Biochemist: The target is a DUF4248 domain-containing protein from Olivibacter, possibly just one domain of it.

Target sequence: MNQHRLYIYPKDVTIITGKGIRHAQRLLRTVHVALGKRPHQPVTFPEFARYMGLDEQAVREACIGTVVKKE

Starting nanobody sequence: QVQLVESGGGVVQAGGSLRLSCAASGSSFSIFYMAWYRQAPGNVRRLVAAIFVSIGKTNYEDSVRGRFTISRDNAENTVSLQMNSLKPEDTAIYYCNVLALLDRDDIYEKSWGQGTQVTVSS

Structure prediction before any mutation:
């Protein structure tokens, strides 16, 4: 379990959009280009959320699971 | 263009309940994220609750967890926020937010409602 995973991958995007992996790959490529990233720099959760206008924590929780808080 | 109609706001005594509703309309679109945000005077707009349509996953801001429930109605283009055990600190303008894929291929549109006032008096 990776509660603090930095990078978002096509599989994560399929969870968010409900569309297939080909659509997820296309969307991530669009975001990657828009951010001006080099070919070996993956898109991060914060970058993706900001580009899409989504709440970063909600995106992480949907893709990775609920953040466990220890108090 | 996705248009949002919010309803259900108003004035209520502390301890009371309100149910907000937001209906999305427009030509050919698919919604995959629906959320409620709120903005108190002098503060930034903050997430209250969200739902990812494809998997039904919900998220809540800590201060409302257990008191508020976000849900989708049968139309699936309508989201509601049931607010129970309301407190004066819940007073804010509540905004519906939707992220949709327009059916004209790969165009994503983020839409906001005009806002509905919720006032909780002591």
């Amino acid at each position: 379990m990776n509660q603090h995973r930095l990078y978002i991958y096509p599989k994560d995007v399929t969870i968010i959009t409900g569309k297939g992996i080909r659509h997820a790959q296309r969307l991530l490529r669009t975001v990657h280009v828009a951010l001006g990233k080099r070919p070996h720099q993956p898109v991060t959760f914060p970058e993706f959320a900001r580009y899409m206008g989504l709440d970063e924590q909600a995106v992480r929780e949907a893709c990775i699971g609920t953040v466990v808080k220890k108090e | 263009q996705v248009q949002l109609v919010e309803s259900g706001g108003g004035v209520v005594q502390a301890g009371g309940s309100l149910r907000l509703s937001c209906a999305a309309s427009g030509s050919s679109f698919s919604i995959f994220y629906m959320a409620w945000y709120r903005q108190a005077p002098g503060n930034v707009r903050r997430l209250v609750a969200a739902i990812f349509v494809s998997i039904g996953k919900t998220n809540y801001e800590d201060s409302v967890r257990g008191r508020f429930t976000i849900s989708r109605d049968n139309a699936e283009n309508t989201v509601s926020l049931q607010m129970n055990s309301l407190k004066p600190e819940d007073t804010a303008i509540y905004y519906c937010n939707v992220l949709a894929l327009l059916d004209r291929d790969d165009i994503y549109e983020k839409s906001w409602g005009q806002g509905t006032q919720v006032t909780v008096s002591s």

Where is the site?

Structural biologist: It is mostly helical, taking in target residues T14 to K19, then H23, R26 and L27, and much of M52 to A62. Numbering is sequential along each chain, with no antibody scheme. Every structure and effect on binding here is computed, not measured.

Biochemist: Each variant changes the nanobody and is compared with the parent sequence, the best so far. S30 in CDR1 grazes target K19. Rate S30I: helps, hurts, or neutral?

Structural biologist: Neutral, as predicted. Isoleucine also just brushes K19, so the parent sequence stays.

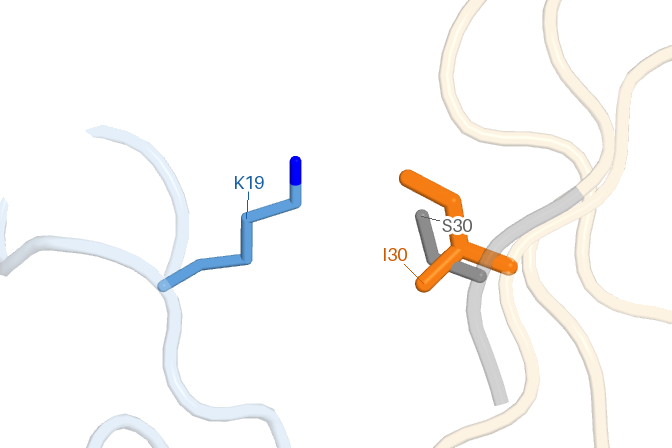
S30I beside target K19, with the old side chain gray, the new one orange and target residues blue. Only one of the repeated predictions is pictured each time, with dashes for its possible hydrogen bonds; a bond that most other predictions lack is treated as absent in the text.

Biochemist: Does S30G, removing that side chain, sacrifice binding strength?

Structural biologist: No, predicted strength is preserved. Glycine makes no stable contact, which suggests the position contributes little in this parent sequence. We keep serine.

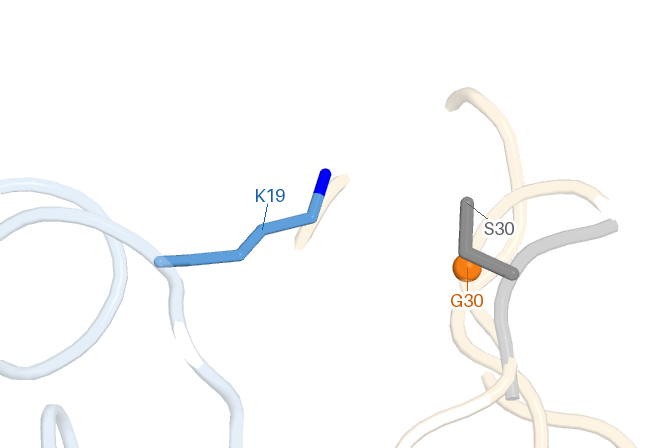
S30G near target K19.

Biochemist: F32 in CDR1 rests on target I16 and T17. Does F32S leave affinity intact?

Structural biologist: Predicted affinity actually rises sharply. Serine touches T17 and hydrogen-bonds to its backbone, while binder S30 gains a hydrogen bond to target K19. A small polar group probably fits this spot better than a bulky ring. This becomes the parent sequence.

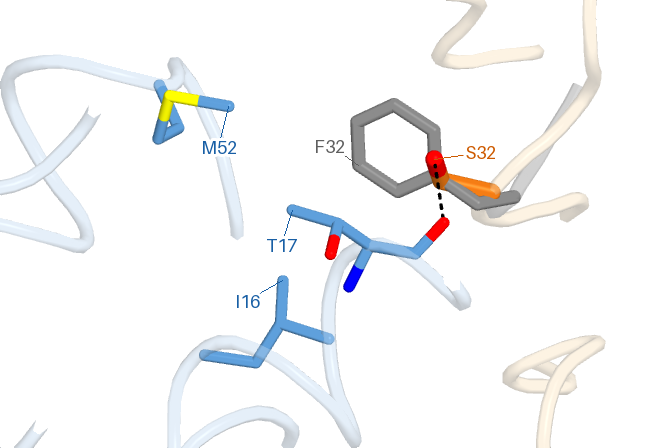
F32S with target I16, T17 and M52.

Biochemist: Binder F52 in CDR2 covers target I16, A58, V59 and A62. Does F52L improve binding?

Structural biologist: No, the prediction is a large regression. Leucine reaches only I16, and binder S32 loses its hold on T17, so the damage may spread beyond this hydrophobic patch.

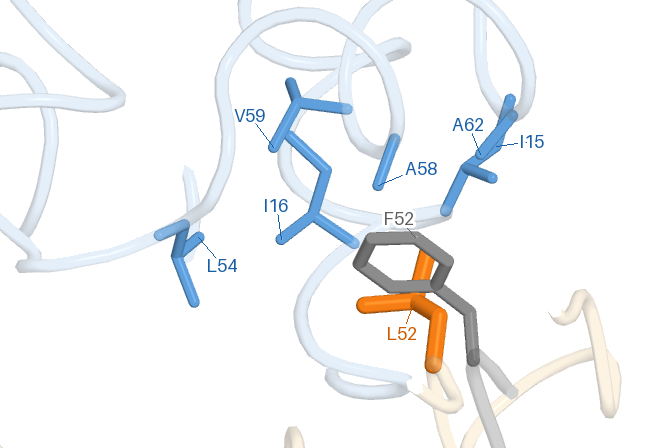
F52L with target I15, I16, A58, V59 and A62.

Biochemist: Is F52V, at the same patch, a gain-of-affinity substitution?

Structural biologist: No, computed affinity is about unchanged. Valine contacts target I15, I16 and A62, and the S32 bond survives. Since it is smaller than leucine, shape seems to matter more than size. F52 stays.

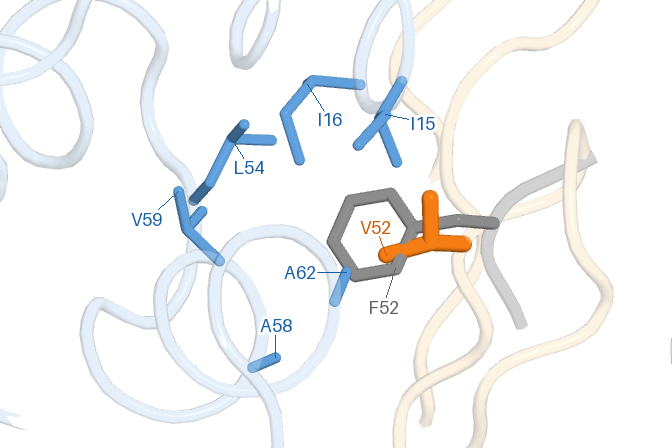
F52V with target I15, I16, A58, V59 and A62.

Biochemist: S32 bonds to the target's T17 backbone. Y108 in CDR3 lies against target T17, H23, L27 and M52, hydrogen-bonding to H23. Estimate whether S32P+Y108H improves, impairs, or maintains binding.

Structural biologist: It likely impairs it. Proline touches T17 without the hydrogen bond. Histidine contacts target Y51 and M52, bonding to the Y51 backbone, but abandons T17, H23 and L27. Either change could be responsible.

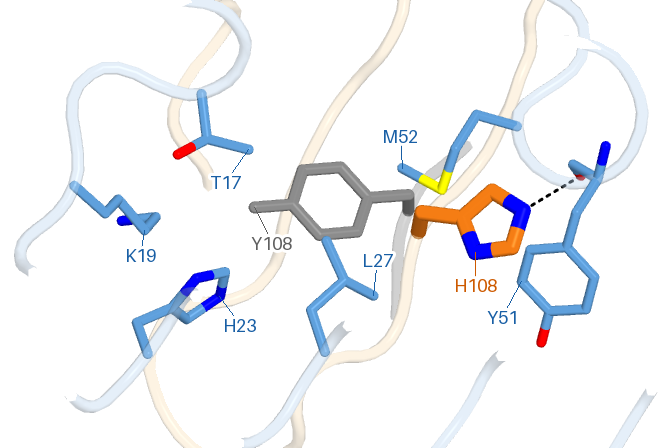
Y108H with target T17, H23, L27, Y51 and M52.

Biochemist: Then rate Y108H alone, replacing that same tyrosine.

Structural biologist: It hurts in the prediction, even without proline. Histidine touches only target Y51 and M52, and binder S30 and S32 lose their hydrogen bonds. The shorter ring apparently cannot span H23 to M52.

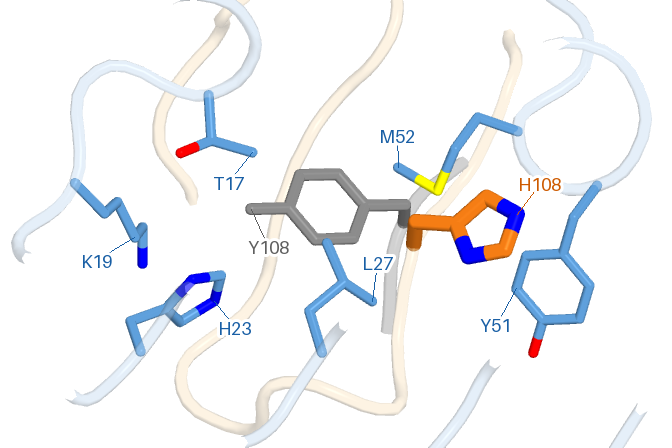
Y108H on its own, with target H23, L27, Y51 and M52.

Biochemist: Does Y108V, trading that ring and hydroxyl for a small hydrophobe, sacrifice strength?

Structural biologist: Yes, a great deal of predicted strength. Valine keeps target L27 and M52 but misses T17 and H23, and the same CDR1 bonds disappear. Covering the nonpolar part alone seems insufficient.

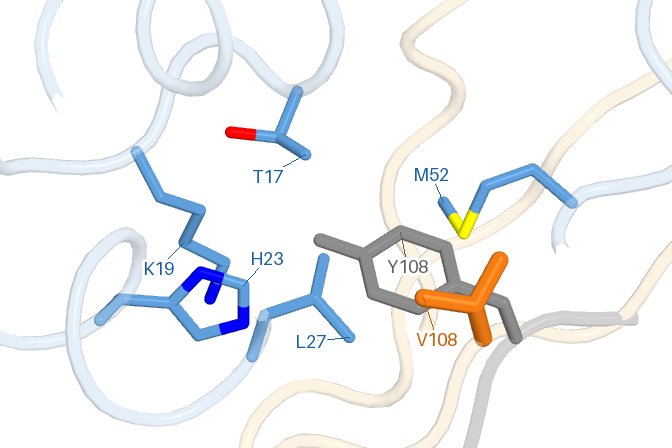
Y108V with target T17, H23, L27 and M52.

Biochemist: Binder I55 in CDR2 touches target I15, and L101 in CDR3 touches target K19 and H23. Does I55Q+L101I leave affinity intact?

Structural biologist: No, modelled affinity drops. Glutamine still meets I15, while isoleucine keeps K19 and exchanges H23 for T17. A polar group against I15 or the lost H23 contact could explain it, but the changes aren't separated.

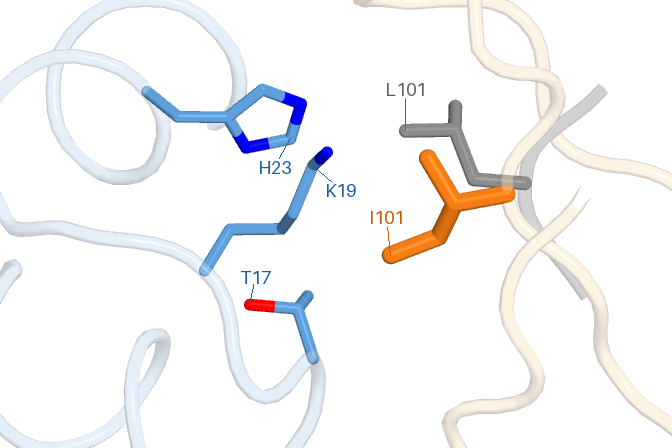
L101I with target T17, K19 and H23.

Biochemist: Back to Y108, which bridges target H23 and M52. Is Y108I an improvement?

Structural biologist: No, a large predicted regression. Like valine, isoleucine reaches only target L27 and M52, and the S32 bond goes. Tyrosine's reach and hydroxyl probably both count.

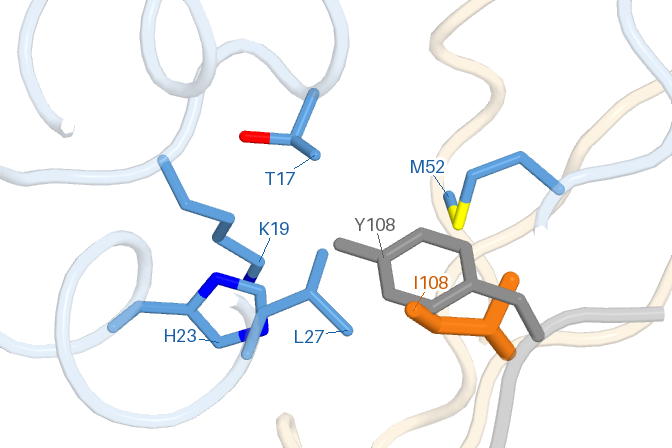
Y108I with target T17, H23, L27 and M52.

Biochemist: Is S32Q, replacing the serine bonded to target T17, a gain-of-affinity change?

Structural biologist: No, it greatly reduces predicted affinity. Glutamine touches T17 but forms no backbone bond, and binder S30 releases K19. Polarity alone seems inadequate, perhaps because the longer side chain overshoots.

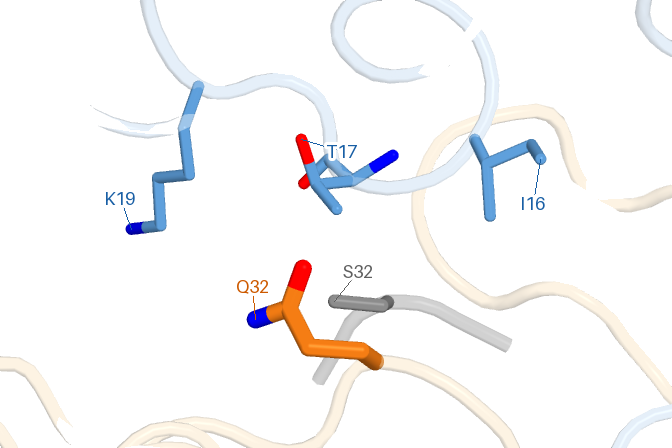
S32Q with target I16, T17 and K19.

Biochemist: Y33 in CDR1 sits on target L54, and binder L101 on target K19 and H23. Estimate the effect of Y33W+L101Y.

Structural biologist: It likely improves binding. Tryptophan keeps L54 and adds target A58, while tyrosine retains K19 and H23. Broader rings may cover both surfaces better, though neither change can take the credit alone. Both join the parent sequence.

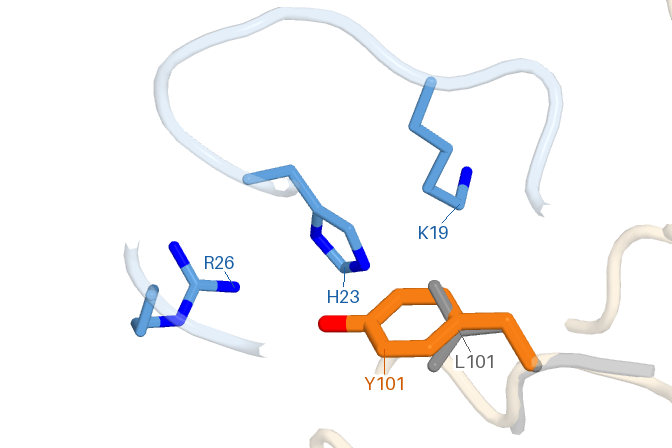
L101Y with target K19, H23 and R26.

Biochemist: K110 in CDR3 touches target G53 and hydrogen-bonds to its backbone. How do you rate K110Y?

Structural biologist: It is predicted to hurt. Tyrosine leans on target M52 and gives up G53. Nonpolar contact seems a poor exchange for that backbone bond.

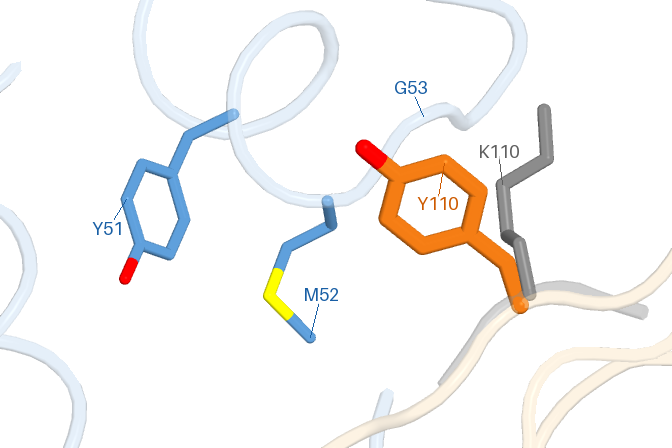
K110Y with target Y51, M52 and G53.

Biochemist: Binder S32 holds target T17, and W33 covers target L54 and A58. Does S32F+W33Y sacrifice strength?

Structural biologist: Yes, heavily, in the model. Phenylalanine touches T17 without the hydrogen bond, and tyrosine keeps only L54. Both losses could contribute.

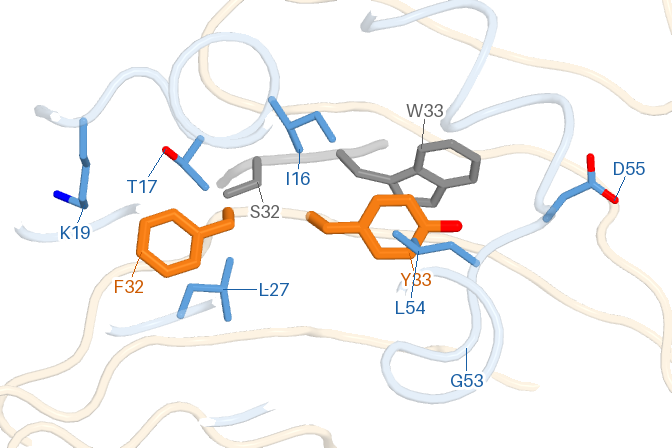
S32F+W33Y with target I16, T17, K19 and L54.

Biochemist: Does S32F alone, replacing that T17-bonded serine, leave affinity intact?

Structural biologist: No, predicted affinity falls steeply even with W33 present. The ring still contacts T17, but the backbone bond and binder S30's bond to K19 vanish. That supports a need for a small hydroxyl here.

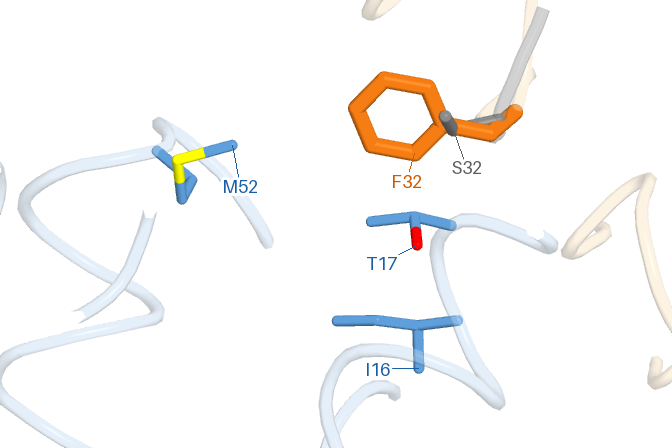
S32F with target I16, T17 and M52.

Biochemist: Does K110N, replacing the lysine bonded to target G53, improve binding?

Structural biologist: Yes, a predicted improvement, and it is carried forward. Asparagine hydrogen-bonds to the backbones of both target M52 and G53, and binder L99 regains contact with M52. The short amide probably suits this exposed backbone.

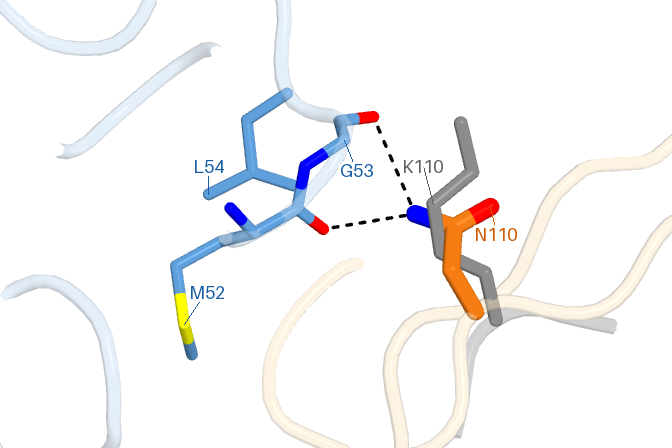
K110N with target M52, G53 and L54.

Biochemist: Which design is best overall?

Structural biologist: F32S+Y33W+L101Y+K110N, predicted to bind far better than the start, with a confidently modelled interface.

Final sequence: QVQLVESGGGVVQAGGSLRLSCAASGSSFSISWMAWYRQAPGNVRRLVAAIFVSIGKTNYEDSVRGRFTISRDNAENTVSLQMNSLKPEDTAIYYCNVLAYLDRDDIYENSWGQGTQVTVSS

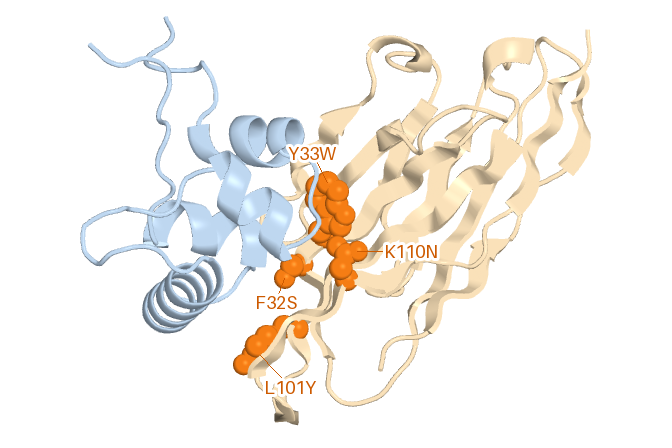
The final complex, with the target pale blue, the binder pale orange and side chains that differ from the start as orange spheres.

Biochemist: So what does this target want from a binder?

Structural biologist: The predictions favor short polar side chains against its backbone: serine at binder position 32 for target T17, and asparagine at 110 for target M52 and G53. They favor tyrosine at 108, spanning target T17, H23, L27 and M52, and, as a pair, tryptophan at 33 over L54 and A58 with tyrosine at 101 against K19 and H23. Binder position 52 takes phenylalanine or valine on the patch around target I16 and A62.

Binder D106 also forms a salt bridge with target R26, and binder S54 and N59 hydrogen-bond to the I15 backbone and E61 respectively, though no variant probes them. Position 30 looks tolerant, at least in the starting design. The predictions argue against phenylalanine or glutamine at 32, leucine at 52, tyrosine at 110, and histidine or small branched hydrophobes at 108.